# Nanobody design against a metal-binding protein from Archaeoglobi

Target, a metal-binding protein from Archaeoglobi: MQKEEVVVLHLVLFHVKRILEEAGIANGHFRAYENLGISPVNINRSKSDHKKAVLLLCKGIAEVFRTNQAKLLQNPRIKESIEMAKIIAH

Starting nanobody (VHH), numbered sequentially: EVQLAESGGGLVEPGGSLRLSCAASGRVDRIFLMGWGRQAPGKQRELVATIFRFGETLYVDSVKGRFTISRDNAKNTVYLQMNSLKPEDTAVYYCNAVHRTSEGRLKLSWGQGTQVTVSS

The predicted pose of the binder on its target:
Amino acid sequence: MQKEEVVVLHLVLFHVKRILEEAGIANGHFRAYENLGISPVNINRSKSDHKKAVLLLCKGIAEVFRTNQAKLLQNPRIKESIEMAKIIAH
Amino acid sequence: EVQLAESGGGLVEPGGSLRLSCAASGRVDRIFLMGWGRQAPGKQRELVATIFRFGETLYVDSVKGRFTISRDNAKNTVYLQMNSLKPEDTAVYYCNAVHRTSEGRLKLSWGQGTQVTVSS
């Protein structure tokens, strides 16, 4: 995966995190990501830094979904963002 | 695929304001997010502001509280309202979009840029 593609994935997954936070169900699952201190707008950070941020976002999203799956799939904003993340992962 | 056309750049005094516009055309149904980047002389290009399909926004820290990104979905146009401009905001400003290609991949595309100069 090219660095630009990793940065795009970081942007999309950051968007999912913000939707989950706005819905009040993030429940601290993004603490490791936040402690990393890498924003997707910092595109000059290394590819490795963005990859680590992406992995931490995926972990947090997975934990939120494990406990809230049915409710989350009813939210059209979350549904569309997950579809976009799936496009990138392939 | 997707074409981006920026406008609204110019010369302004410190403390002044400018409003940039970016009209998207082509396969606009494939755009996931739009935004703005900038490149100052001798520096690397940086992202400045992003607006997502559902209206959420993200800003680089140096412009928070001074710049506002917005979108007119009917016109497929995003705007960057730049207030309280400083000399360090001088740069070529590029519109960008993340969009799906015909091959199913996501791509970040950039416009041609519009110059913003902040000086006395």
């Amino acid at each position: 995966m090219q660095k630009e593609e990793v940065v795009v994935l970081h942007l999309v997954l950051f968007h999912v995190k913000r939707i989950l936070e706005e819905a009040g169900i993030a429940n601290g699952h993004f603490r490791a990501y936040e402690n990393l201190g890498i924003s997707p707008v910092n595109i000059n950070r290394s590819k490795s830094d963005h990859k680590k941020a992406v992995l931490l976002l995926c972990k947090g999203i997975a934990e939120v979904f494990r406990t809230n799956q049915a409710k989350l799939l009813q939210n059209p904003r979350i549904k569309e963002s997950i579809e976009m993340a799936k496009i990138i992962a392939h | 695929e997707v074409q981006l056309a920026e406008s609204g750049g110019g010369l302004v005094e410190p403390g002044g304001s400018l409003r940039l516009s970016c009209a998207a055309s082509g396969r606009v149904d494939r755009i996931f997010l739009m935004g703005w980047g900038r490149q100052a002389p001798g520096k690397q290009r940086e992202l400045v502001a992003t607006i997502f399909r559902f209206g959420e926004t993200l800003y680089v820290d140096s412009v928070k509280g001074r710049f506002t990104i917005s979108r007119d979905n009917a016109k497929n146009t995003v705007y960057l309202q730049m207030n309280s401009l400083k000399p360090e905001d001088t740069a070529v400003y590029y519109c960008n979009a993340v969009h799906r290609t015909s091959e199913g991949r996501l791509k970040l595309s950039w416009g041609q840029g519009t110059q913003v100069t902040v000086s006395s």

All structures and binding outcomes here were computed with a prediction model, and none was measured experimentally.

Variant 1. R100K, in the binder's CDR3, ranked about level with the starting design, which remained the baseline. Lysine lay against the target's Ile87 as arginine had. Both are long and positively charged, and either seemed able to supply that contact.

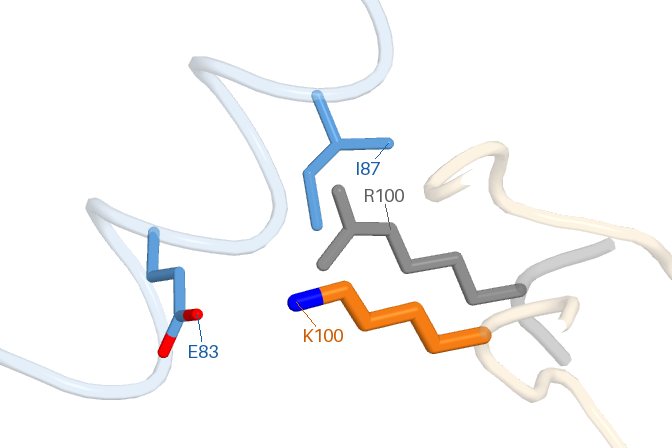
R100K near target Glu83 and Ile87, with the old side chain gray, the new one orange and target residues blue. Here and below, any dashes link polar atoms that lie close in one sampled model; the description keeps to bonds found in a majority of the models.

Variant 2. L58I, in CDR2, left predicted binding essentially unchanged and was not kept. Leucine had touched the target's Phe14 and the loop residues Pro40 and Val41. Isoleucine, which branches closer to the backbone, reached only Phe14, at no evident cost.

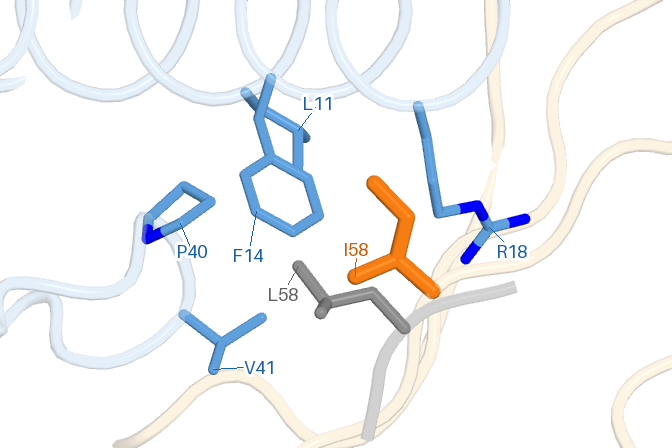
L58I with target Phe14, Pro40 and Val41.

Variant 3. L58Y also ranked about the same, so the baseline stood. Tyrosine left the target's Pro40 and Val41 to lie along Leu11, Phe14, His15 and Arg18, hydrogen bonding to His15. The binder repositioned, gaining a salt bridge from its Arg45 to target Glu4 while its Leu47 lost target Val41 and Ile43. The gains and losses may have cancelled.

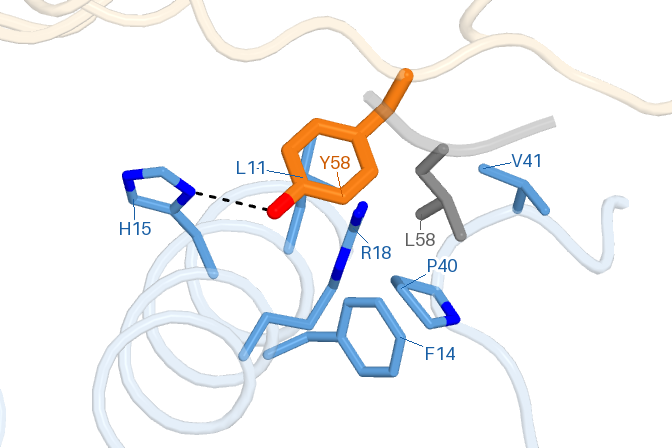
L58Y with target Leu11, Phe14, His15 and Arg18.

Variant 4. F52Y, in CDR2, was predicted to bind better and became the baseline. The ring still rested on the target's Leu11 and His15, and the added hydroxyl made a hydrogen bond to the Leu11 backbone. Gaining a polar anchor while keeping the aromatic contact probably explained the improvement, although binder Phe54 lost touch with target Glu80.

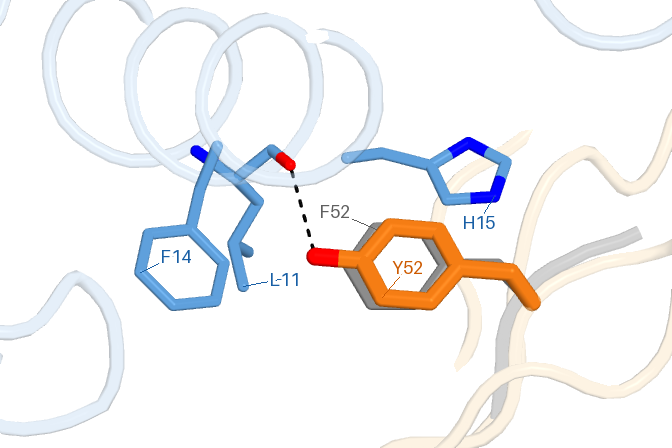
F52Y with target Leu11, Phe14 and His15.

Variant 5. L58V lowered predicted affinity and was dropped. The shorter valine held the target's Phe14 but not Pro40 or Val41. Isoleucine had given up the same contacts without penalty, so their loss alone did not explain the result.

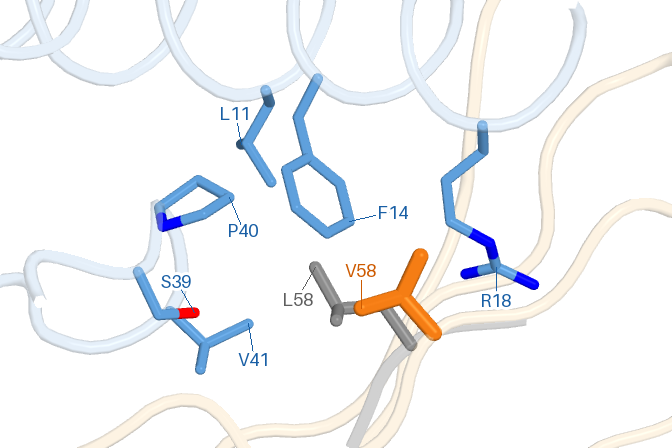
L58V with target Phe14, Pro40 and Val41.

Variant 6. F54W, in CDR2, ranked higher and was carried forward alongside Tyr52. Tryptophan kept phenylalanine's contacts with the target's Pro76 and Arg77 and added a hydrogen bond to Glu80, which its ring NH makes possible. Binder Arg100 also reached target Met84. The larger, partly polar ring appeared to suit this charged patch.

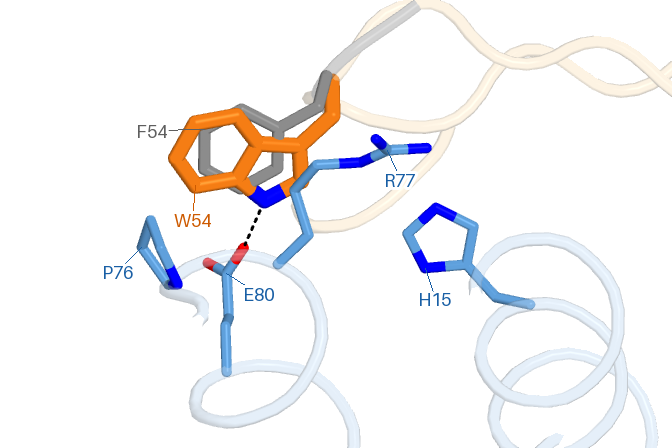
F54W with target Pro76, Arg77 and Glu80.

Variant 7. The predicted effect of L58Q was negative, and leucine stayed. Glutamine touched the target's Phe14 and Val41 but lost Pro40. Its amide found no hydrogen bond partner on the target, which may have been costly among these nonpolar residues.

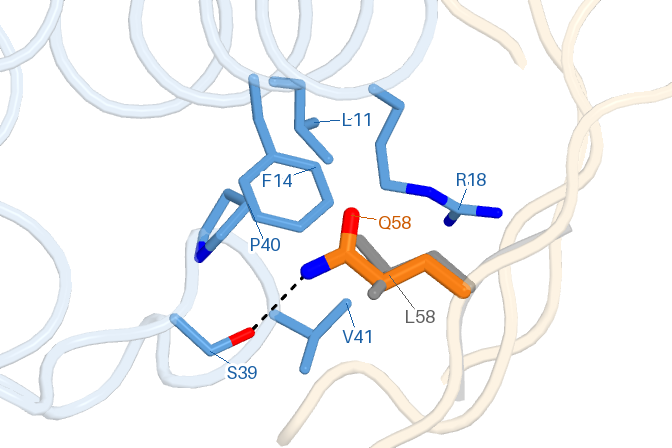
L58Q with target Phe14, Pro40 and Val41.

Variant 8. With L106W, in CDR3, predicted binding was stronger, and the change joined Tyr52 and Trp54 in the baseline. Leucine had contacted the target's Met84 and Ile88. Tryptophan gave up Met84 but spanned Glu5, Val8, Ile87 and Ile88, bridging helices from both ends of the target chain. This wider, mostly hydrophobic coverage probably outweighed the contacts lost between binder Gln44 and target Asn44, and between binder Trp54 and target Pro76.

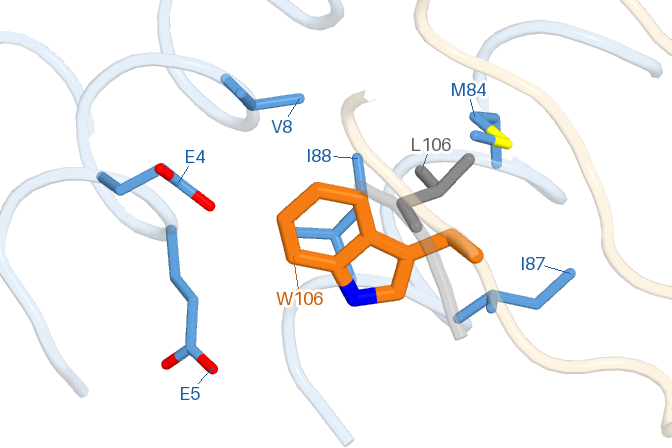
L106W with target Glu5, Val8, Met84, Ile87 and Ile88.

Variant 9. R105V, in CDR3, ranked lower and was set aside. Arginine had formed a salt bridge with the target's Glu5 in the starting design, but in this baseline it only grazed Ile87, as did valine. The contacts therefore offered no explanation. Positive charge near the target's acidic residues may still have helped.

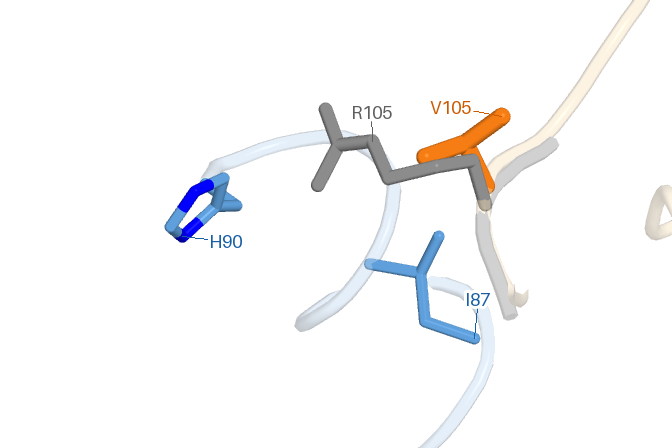
R105V with target Ile87 and His90.

Variant 10. E56Y, in CDR2, was predicted to bind worse and was not adopted. Glutamate had hydrogen bonded to the target's His15 and formed a salt bridge with Arg77, despite lying near the like-charged Glu22. Tyrosine made neither bond and instead leaned on Ile19 and Arg77. The binder also moved, pulling its Phe32 off target Val12 and Ser81. Removing the repulsion apparently did not repay these losses.

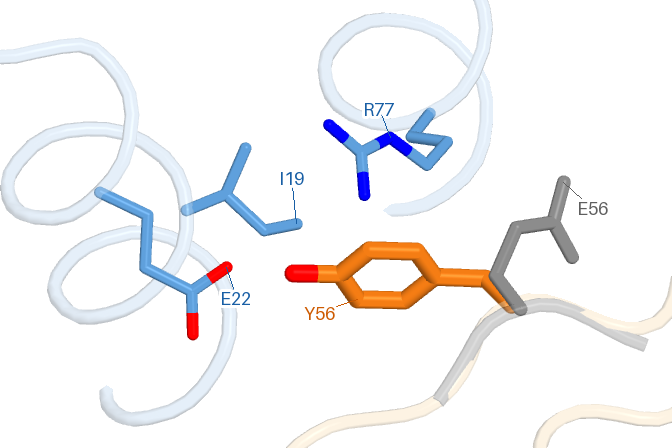
E56Y with target Ile19, Glu22 and Arg77, the old binder overlaid on the new pose.

Variant 11. Y52S weakened predicted binding, so tyrosine was retained. Serine only brushed the target's His15, losing both the ring contact with Leu11 and the hydrogen bond to its backbone. Binder Arg100 also came away from target Met84 and Ile87. A hydroxyl on so short a side chain seemed unable to stand in for tyrosine.

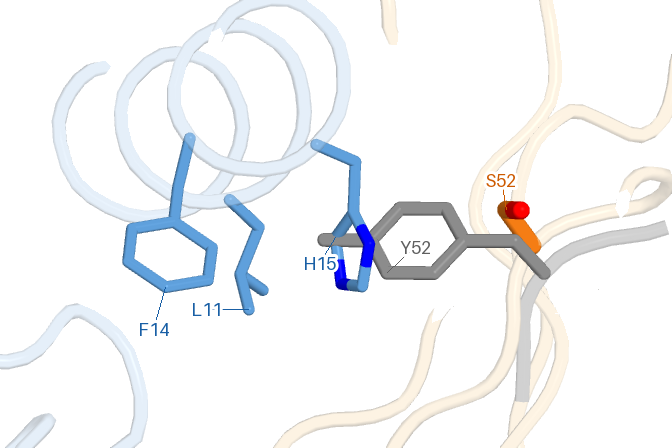
Y52S with target Leu11, Phe14 and His15.

Variant 12. L58M ranked far lower and was discarded. Methionine touched the same target residues as leucine, Phe14, Pro40 and Val41, so its own contacts did not account for the drop. Elsewhere, binder Tyr52, Phe32 and Arg100 lost close contact with target Leu11, Ser81 and Met84, respectively, hinting at a poorer overall fit.

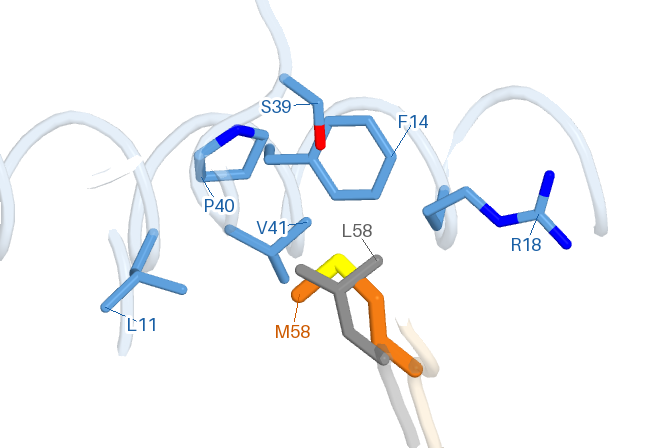
L58M with target Phe14, Pro40 and Val41.

Variant 13. For F32H, in CDR1, predicted affinity was much lower, and the baseline stood. Phenylalanine had sat against the target's Val12, Ser81 and Met84. The smaller, more polar histidine kept Met84 and touched Glu80, but lost Val12 and Ser81, while binder Arg100 lost target Met84 and Ile87. This site probably favored a large nonpolar ring.

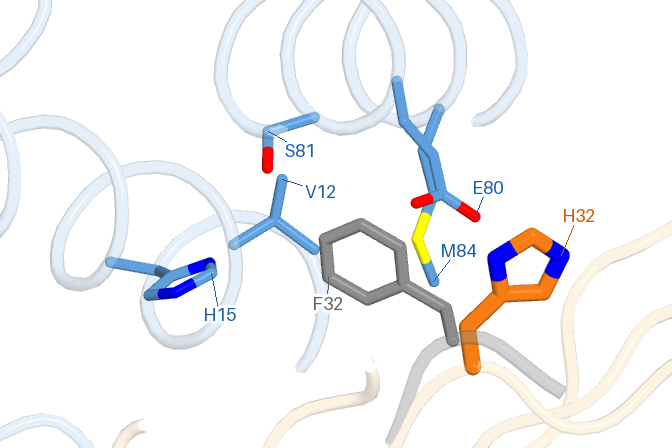
F32H with target Val12, Glu80, Ser81 and Met84.

Variant 14. W54F, a return to the starting residue, had a strongly negative predicted effect and was not kept. In this baseline tryptophan lay against the target's His15, Arg77 and Glu80, without its earlier hydrogen bond. Phenylalanine missed His15, and binder Phe32, Arg100 and Trp106 each lost some contact with the target. Tryptophan's advantage thus seemed to involve its size as well as any hydrogen bonding.

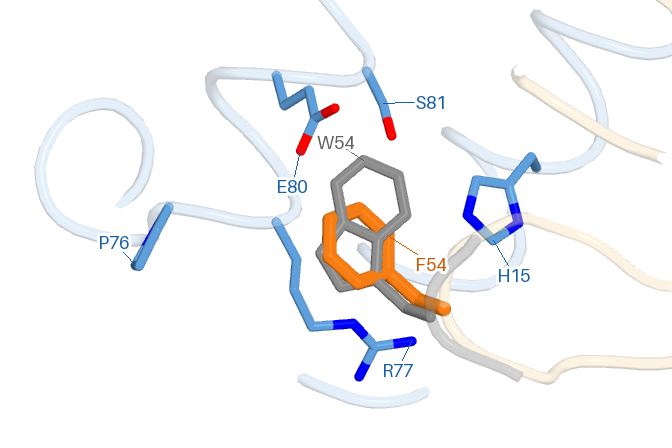
W54F with target His15, Arg77 and Glu80.

Variant 15. F32L was predicted to bind far worse, leaving phenylalanine in place. Leucine kept the target's Val12 and Met84 and added His15, but lost Ser81. The backbone hydrogen bond from binder Thr57 to target Arg18 also disappeared. Taken with the histidine result, this suggested that the site needed phenylalanine's shape as well as its hydrophobicity.

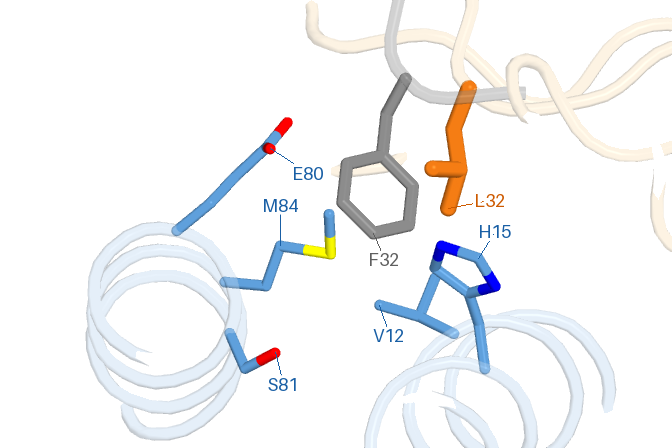
F32L with target Val12, His15, Ser81 and Met84.

Variant 16. E56D ranked lower, and glutamate stayed. Aspartate preserved the hydrogen bond to the target's His15 and the salt bridge with Arg77, and still sat near Glu22. The contacts did not explain the decline, though a shorter side chain may have made the same bonds with poorer geometry.

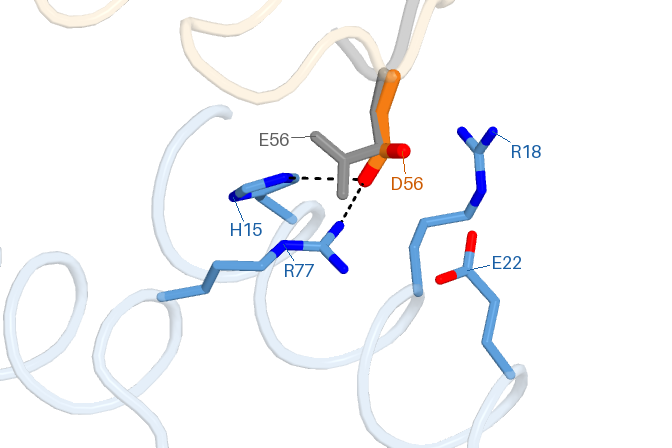
E56D with target His15, Glu22 and Arg77.

Variant 17. Predicted binding was much weaker with L58W, which was dropped. Tryptophan left the target's Pro40 and Val41 for Phe14, His15 and Arg18, and the binder settled differently, its Phe32 losing target Val12 and Ser81. Tyrosine had also moved the binder, without penalty, but on an earlier baseline and with a hydrogen bond to target His15. Tryptophan lacked that bond and may have been too bulky.

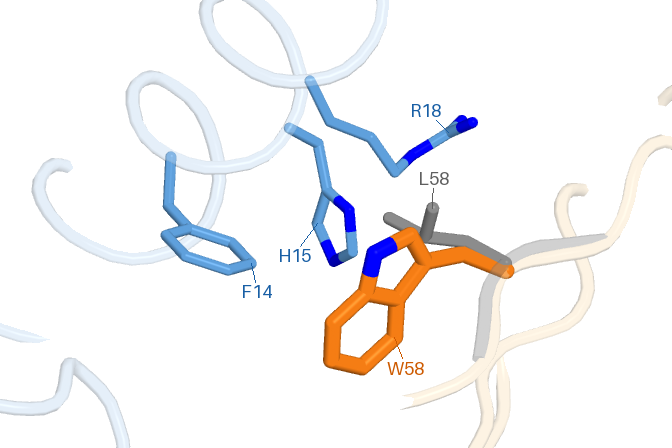
L58W with target Phe14, His15 and Arg18, the old binder overlaid on the new pose.

Variant 18. Y52H ranked far lower and was not carried forward. Histidine touched the target's His15 and Ile19 but lost both the ring contact and the backbone hydrogen bond with Leu11. Like serine, it probably lacked the reach, although the contacts did not make clear why its penalty was larger.

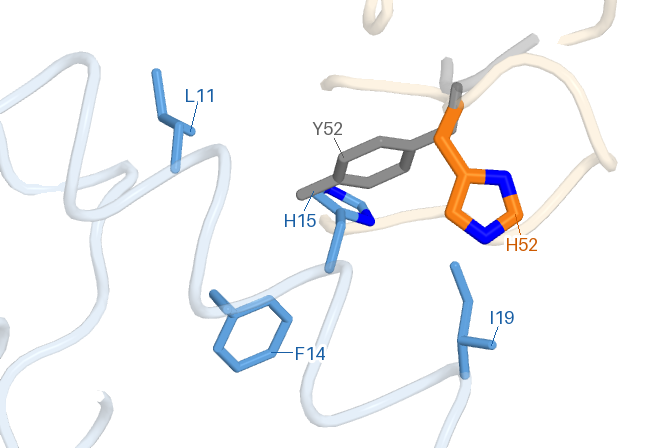
Y52H with target Leu11, His15 and Ile19.

The best design overall combined F52Y, F54W and L106W. It ranked far higher than the start, and its interface was predicted with confidence.

Final nanobody: EVQLAESGGGLVEPGGSLRLSCAASGRVDRIFLMGWGRQAPGKQRELVATIYRWGETLYVDSVKGRFTISRDNAKNTVYLQMNSLKPEDTAVYYCNAVHRTSEGRWKLSWGQGTQVTVSS

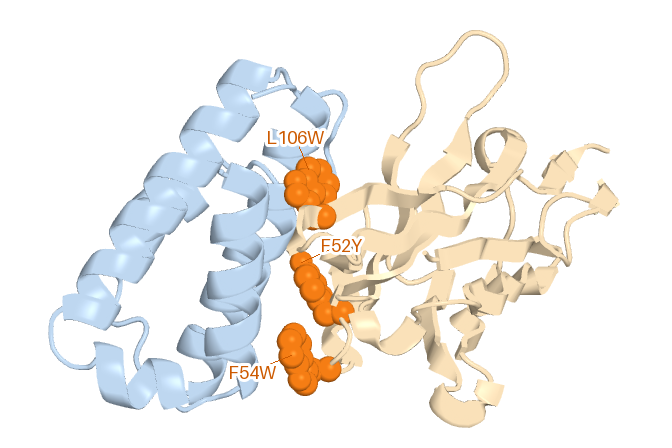
The whole final complex, with the target pale blue, the binder pale orange and the side chains changed from the start as orange spheres.

Against this target, the predictions favored large aromatic side chains at particular sites on the helical face. Binder Phe32 covered target Val12, Ser81 and Met84, and Tyr52 combined ring contact with a hydrogen bond to the backbone of target Leu11. Trp54 lay across target His15, Arg77 and Glu80, while Trp106 covered target Glu5, Val8, Ile87 and Ile88.

Polar contacts complemented these. Glutamate was preferred at binder position 56, bonding to target His15 and Arg77, and binder Arg53, which was never varied, paired with target Glu80. Arginine was preferred to valine at binder position 105, while lysine served as well as arginine at 100 in the starting design. At binder position 58, facing target Phe14, Pro40 and Val41, nothing tried improved on leucine, and isoleucine and tyrosine only matched it in the starting design.

The predictions argued against smaller side chains at binder positions 32, 52 and 54, against shortening or neutralizing Glu56, and against valine, glutamine, methionine or tryptophan at 58. Added bulk was favored where it extended an existing contact, and disfavored where it drew Phe32 away from the target's helices.